# A nanobody against an archaeal thioredoxin family protein

This site posed a problem of mixed chemistry: a binder had to cover a tryptophan and nearby nonpolar side chains while also satisfying charged groups and stretches of loop backbone. The target was a thioredoxin family protein from Candidatus Helarchaeota archaeon. All structures and outcomes here were computed, and no affinity was measured.

Target sequence: MVKEFMEAEFKELIEKEPLVLVDYSAVWCGPCKMQHEVLDELEKKLDNVKIITIDIDKNLRMAQELSIHAVPTLQFFKDGKLVVFKTDEGDIDRLVGLRSADILEDLINRLAQQETEESA

Starting nanobody: QVQLVESGGGLVQAGGSLRLSCAASGYTFSIDVMGWFRQAPGKEREGVAAMRLKSGSTLYADSVKGRFTISRDKGKNTVYLQMDSLKPEDTATYYCAALTDDGGLYYRRQWGQGTQVTVSS

Residues are numbered sequentially along each chain, without an antibody numbering scheme. At the start, the binder's CDR1 and CDR2 loops met target Trp28, its framework met target Asp57, Leu60 and Arg61, and CDR3 ran along several target loops. Every substitution was made in the binder, on the best design so far.

## Leu105Trp

The Leu105Trp variant was predicted to bind far worse. Binder Leu105, in CDR3, had made a backbone-to-backbone hydrogen bond with target Leu98, and the variant could not be placed reliably. Tryptophan has the same backbone groups, so its bulky ring may have been the obstacle.

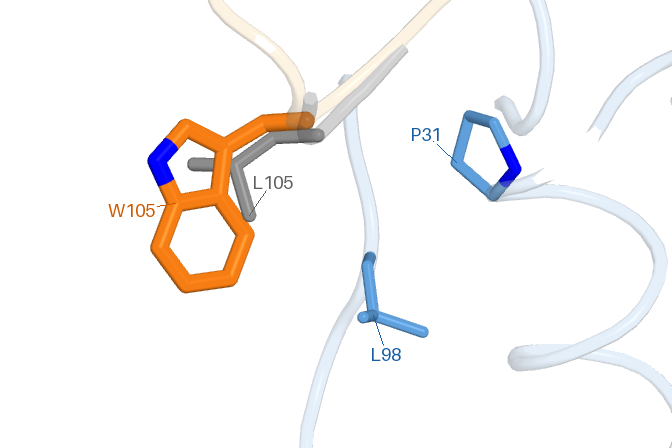
Leu105Trp near target Pro31 and Leu98, with the old side chain gray, the new one orange and target residues blue. Each close-up shows one of several predicted models, with close polar atoms joined by dashes; only those that persist from model to model count as bonds in the text.

## Tyr107Asp + Arg108Ile

With Tyr107Asp + Arg108Ile, the predicted interaction lost a great deal of strength. In CDR3, Tyr107 had rested against target Cys29 and Pro31 and hydrogen-bonded to the backbones of Gly30 and Val71, while Arg108 only grazed target His69 and Ala70. No dependable complex emerged. A carboxylate seemed ill suited to the ring's nonpolar surroundings, though either substitution could have contributed.

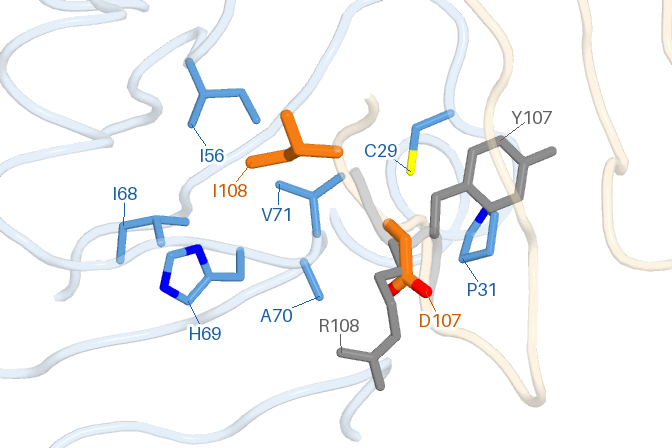
Tyr107Asp + Arg108Ile near target Cys29, Pro31, His69, Ala70 and Val71.

## Leu59Val

Leu59Val performed far worse in the prediction than the starting design. Leu59, in CDR2, had lain against target Trp28, and the variant's binding position was uncertain. Valine is also nonpolar, but it is shorter and branches closer to the backbone, so it may have fallen short of the ring.

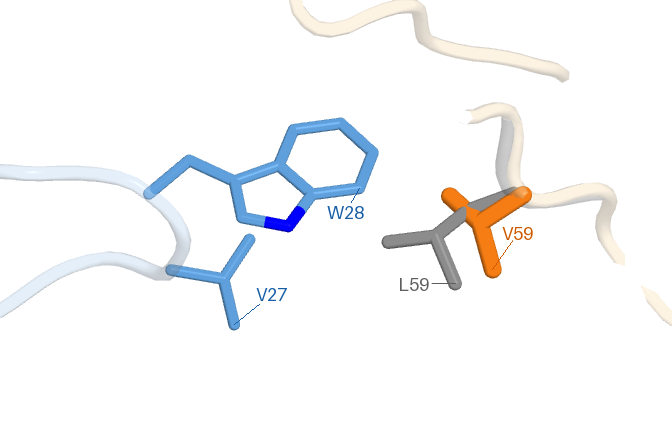
Leu59Val laid onto the earlier pose, beside target Val27 and Trp28.

## Ser57Lys + Tyr107Phe

Under Ser57Lys + Tyr107Phe, predicted binding was much worse. Ser57, in CDR2, had touched target Trp28, and no trustworthy pose remained. Lysine may have crowded that ring, while phenylalanine lacked the hydroxyl through which Tyr107 presumably bonded to the backbone of target Gly30. The two effects could not be separated.

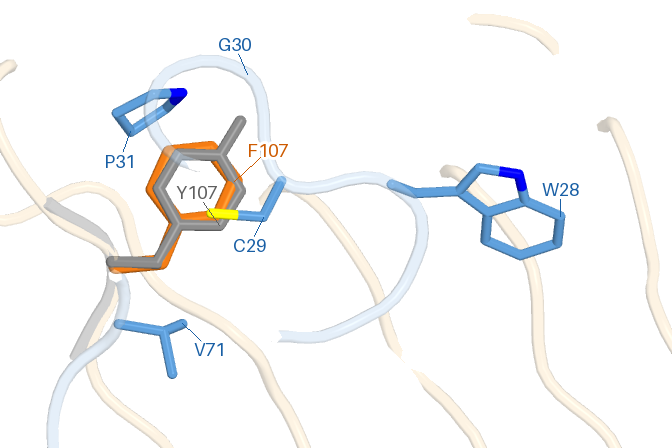
Tyr107Phe near target Trp28, Cys29, Gly30, Pro31 and Val71.

## Leu59Thr

The Leu59Thr variant was expected to bind far more weakly. It gave up the leucine that contacted target Trp28, and the model could not settle on a complex. Threonine is shaped like valine but is more polar, so their shared result suggested a need for leucine's reach or shape.

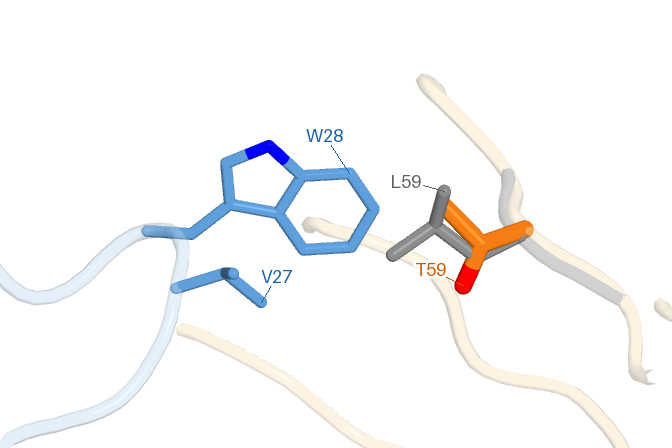
Leu59Thr laid onto the earlier pose, beside target Val27 and Trp28.

## Leu105Gln + Tyr106Lys

The interaction gained predicted strength with Leu105Gln + Tyr106Lys, and both substitutions were carried forward. Gln105 kept the backbone hydrogen bond to target Leu98. Its CDR3 neighbor Tyr106 had covered target Ala70, Val96 and Gly97, whereas Lys106 leaned only on Val96, presumably through its hydrocarbon stem. This narrower contact did not explain the gain, and neither substitution could be credited alone.

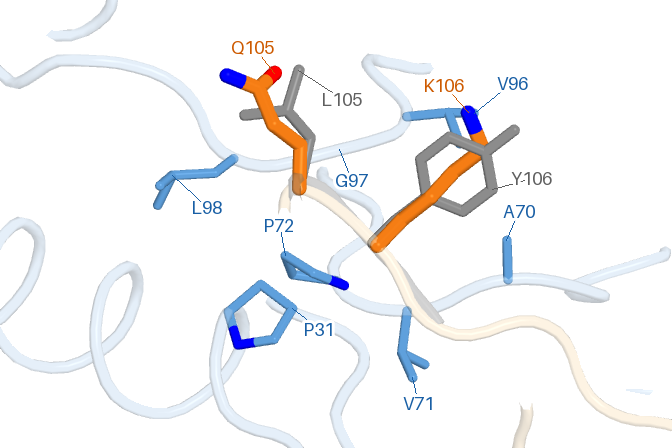
Leu105Gln + Tyr106Lys near target Ala70, Val96, Gly97 and Leu98.

## Phe29Ser

In the prediction, Phe29Ser performed worse than the best design so far and was set aside. This CDR1 position made no lasting target contact with either side chain, so contacts offered no explanation. The phenylalanine may have supported its own loop.

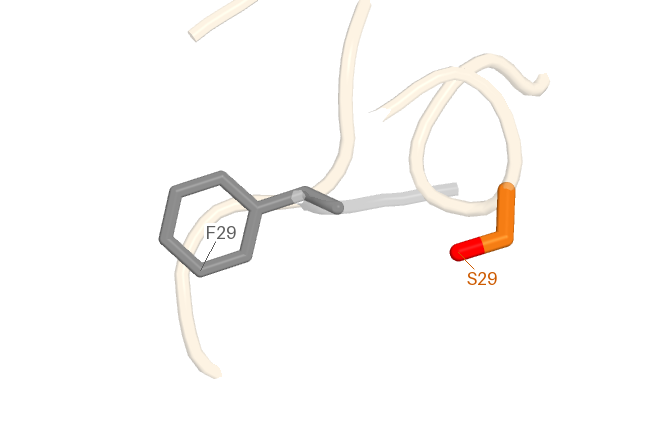
Phe29Ser with the old binder laid onto the new pose and no target residue close enough to draw.

## Gly104Arg + Tyr107Gly

Under Gly104Arg + Tyr107Gly, modelled binding fell sharply. Gly104, in CDR3, had brushed target Pro31, and Tyr107 had sat against Cys29 and Pro31. The variant found no reliable placement. Removing the ring could have left a gap, and arginine could have crowded a spot that previously held no side chain.

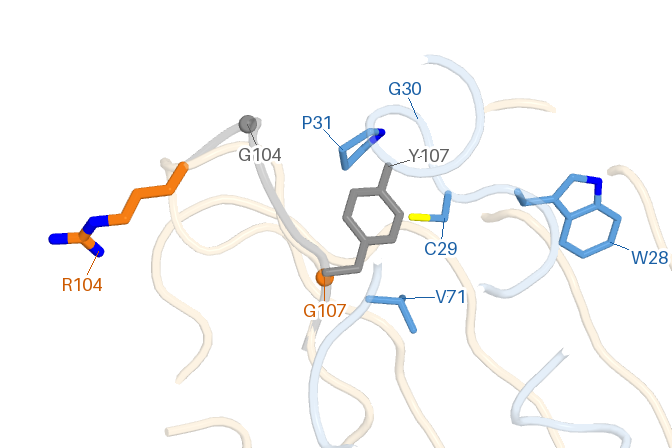
Gly104Arg + Tyr107Gly laid onto the earlier pose, near target Trp28, Cys29, Gly30, Pro31 and Val71.

## Met51Pro + Tyr107Asp

The Met51Pro + Tyr107Asp variant was predicted to bind much less well. Met51, in CDR2, had made only glancing contact with target Trp28, and the new complex was too uncertain to interpret. Proline may have distorted the binder's backbone, while aspartate again removed the ring that met target Cys29 and Pro31.

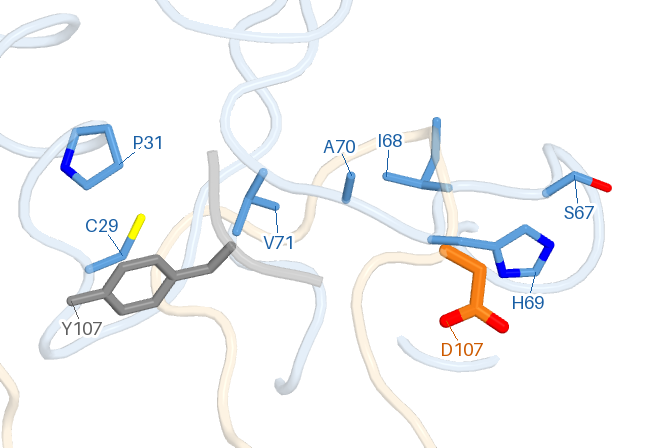
Tyr107Asp laid onto the earlier pose, near target Cys29, Pro31, His69, Ala70 and Val71.

## Phe29Ser + Arg108Trp

Phe29Ser + Arg108Trp strengthened the predicted interaction, and the pair was carried forward. Binder Ser29 still had no stable target contact. Where Arg108 had only skimmed target His69 and Ala70, Trp108 settled against both, as a broad, flat ring can. Because Phe29Ser alone had been unfavorable in the same design, the gain was most reasonably assigned to the tryptophan.

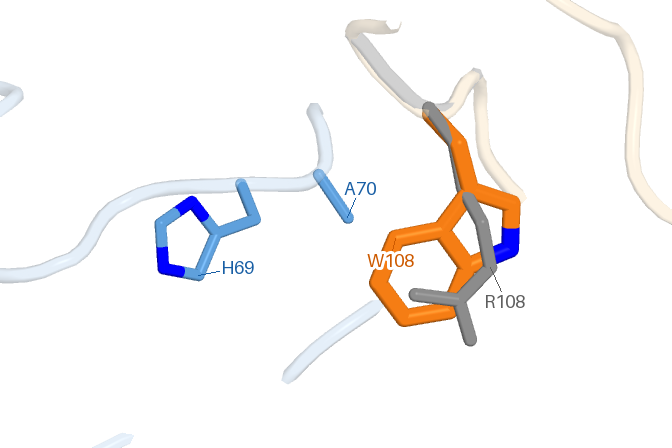
Arg108Trp beside target His69 and Ala70.

## Gly104Ala + Tyr107Arg

Gly104Ala + Tyr107Arg was computed to perform far below the best design so far, and it gave no convincing pose. A flexible, charged arginine was probably a poor replacement for the ring against target Cys29 and Pro31. Alanine's methyl group near Pro31 might also have interfered.

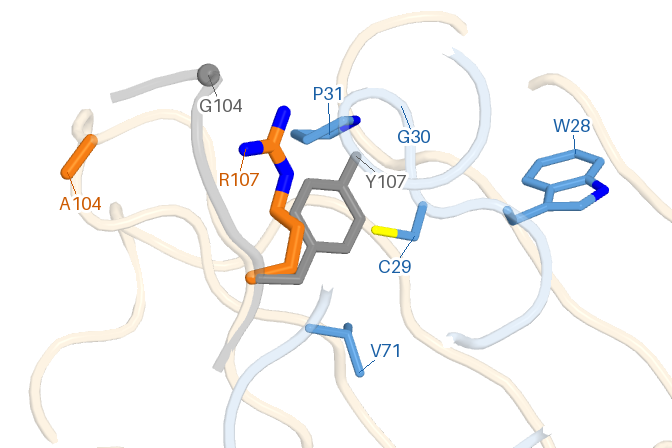
Gly104Ala + Tyr107Arg near target Trp28, Cys29, Gly30, Pro31 and Val71.

## Lys106Ser

Under Lys106Ser, predicted binding was far worse. Lys106 had pressed against target Val96, but serine made only faint contact with Pro31, Val71, Pro72, Val96 and Gly97. In the framework, binder Phe37 also lost its packing with target Leu60, as did binder Glu44 with target Arg61. Both tyrosine and lysine had reached Val96, suggesting that a long side chain here helped seat the whole nanobody.

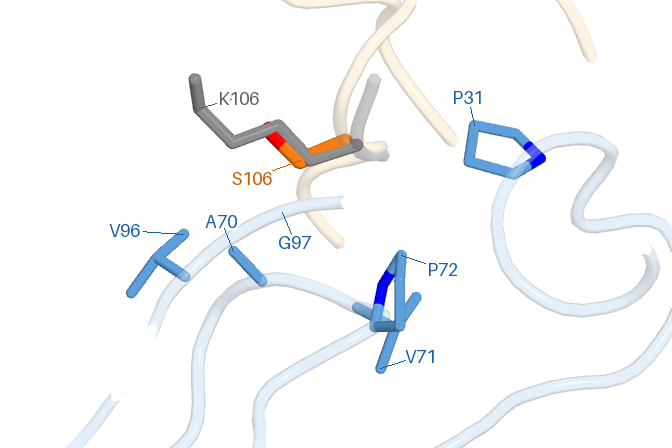
Lys106Ser near target Pro31, Ala70, Val71, Pro72, Val96 and Gly97.

## Asp32Ala

The Asp32Ala variant was predicted to bind better and became the best design so far. Neither residue at this CDR1 position held a consistent target contact, so the cause was unclear. Removing a negative charge may have helped indirectly, since the target's sequence is acidic overall.

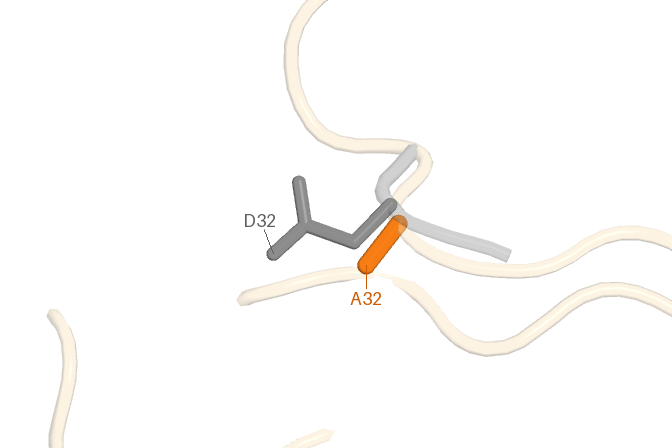
Asp32Ala, with no target residue close enough to draw.

## Arg52Thr + Gly104Val

With Arg52Thr + Gly104Val, the modelled interaction weakened greatly, and the binder's position was unresolved. Arg52, in CDR2, had lain against target Trp28, a contact that the shorter threonine might not sustain. Valine added branched bulk where Gly104 had passed close to target Pro31. Either change could have been responsible.

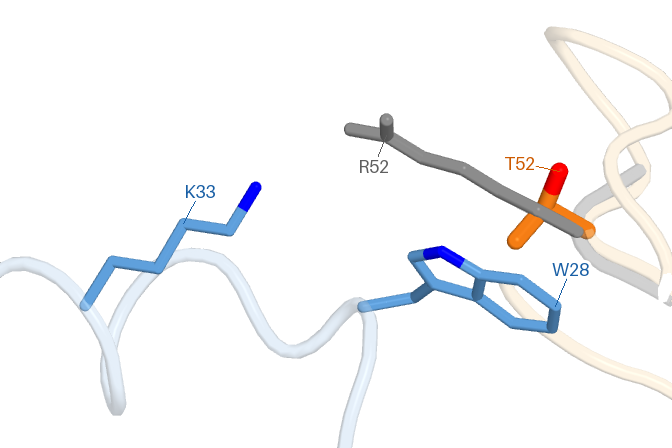
Arg52Thr laid onto the earlier pose, near target Trp28 and Lys33.

## Leu99Gly + Gln105Arg

Leu99Gly + Gln105Arg performed much worse in the prediction. Binder Leu99, in CDR3, had lightly touched target Ala26, Val27 and Val71, and Gln105 had bonded to the backbone of target Leu98. No credible arrangement was found. Glycine may have loosened the loop, or arginine, like tryptophan earlier, may have been too large at position 105.

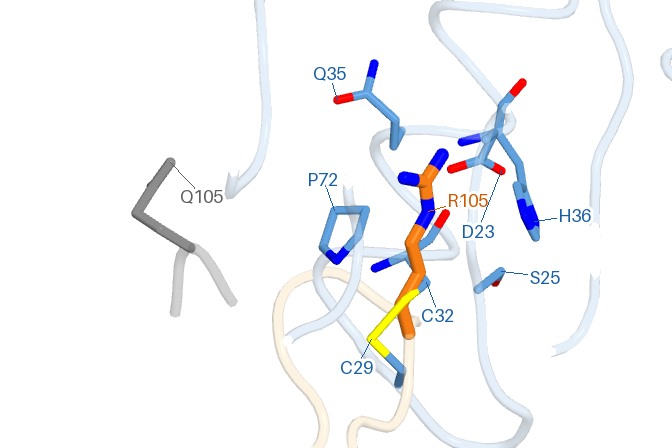
Gln105Arg laid onto the earlier pose, near target Cys29, Cys32, Gln35, His36 and Pro72.

## Ser57Gly + Leu99Ile

Under Ser57Gly + Leu99Ile, expected binding dropped steeply, with no well-defined complex. Glycine removed the serine side chain beside target Trp28, and isoleucine moved the branch point of a residue that had skirted target Ala26, Val27 and Val71. These modest changes did not clearly account for so large a loss.

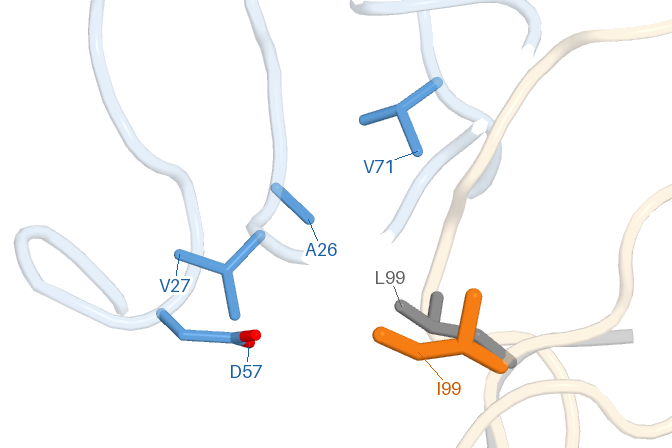
Leu99Ile laid onto the earlier pose, near target Ala26, Val27, Asp57 and Val71.

## The resulting design and the target's preferences

The overall best design carried Phe29Ser + Asp32Ala + Leu105Gln + Tyr106Lys + Arg108Trp. It was predicted to bind far better than the starting nanobody, through a confidently modelled interface.

Final sequence: QVQLVESGGGLVQAGGSLRLSCAASGYTSSIAVMGWFRQAPGKEREGVAAMRLKSGSTLYADSVKGRFTISRDKGKNTVYLQMDSLKPEDTATYYCAALTDDGGQKYWRQWGQGTQVTVSS

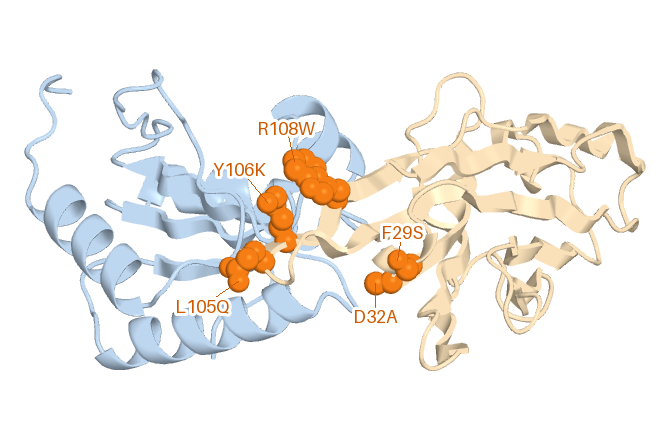
The final complex, with the target pale blue, the binder pale orange and side chains that differ from the start as orange spheres.

The predictions favored surrounding target Trp28 with binder Val33, Arg52, Ser57 and Leu59, with the clearest evidence for leucine at 59. In CDR3, they favored a long side chain at 106 against target Val96, tyrosine at 107 against Cys29 and Pro31, and tryptophan at 108 against His69 and Ala70. Binder Gln105, Tyr107 and Arg109 made backbone hydrogen bonds with target Leu98, Val71 and His69, respectively. Away from the contacts, alanine was preferred to aspartate at binder position 32.

The final model also paired binder Arg109 with target Asp57 and binder Glu44 with target Arg61 in salt bridges, while binder Phe37, Arg45 and Trp111 gathered around target Leu60. These positions were never varied.

The predictions argued against short side chains at binder positions 59 and 106 and against tryptophan at 105. Every variant that replaced Gly104 or Tyr107 also fared far worse, so keeping both was the favored choice, although neither was ever changed alone.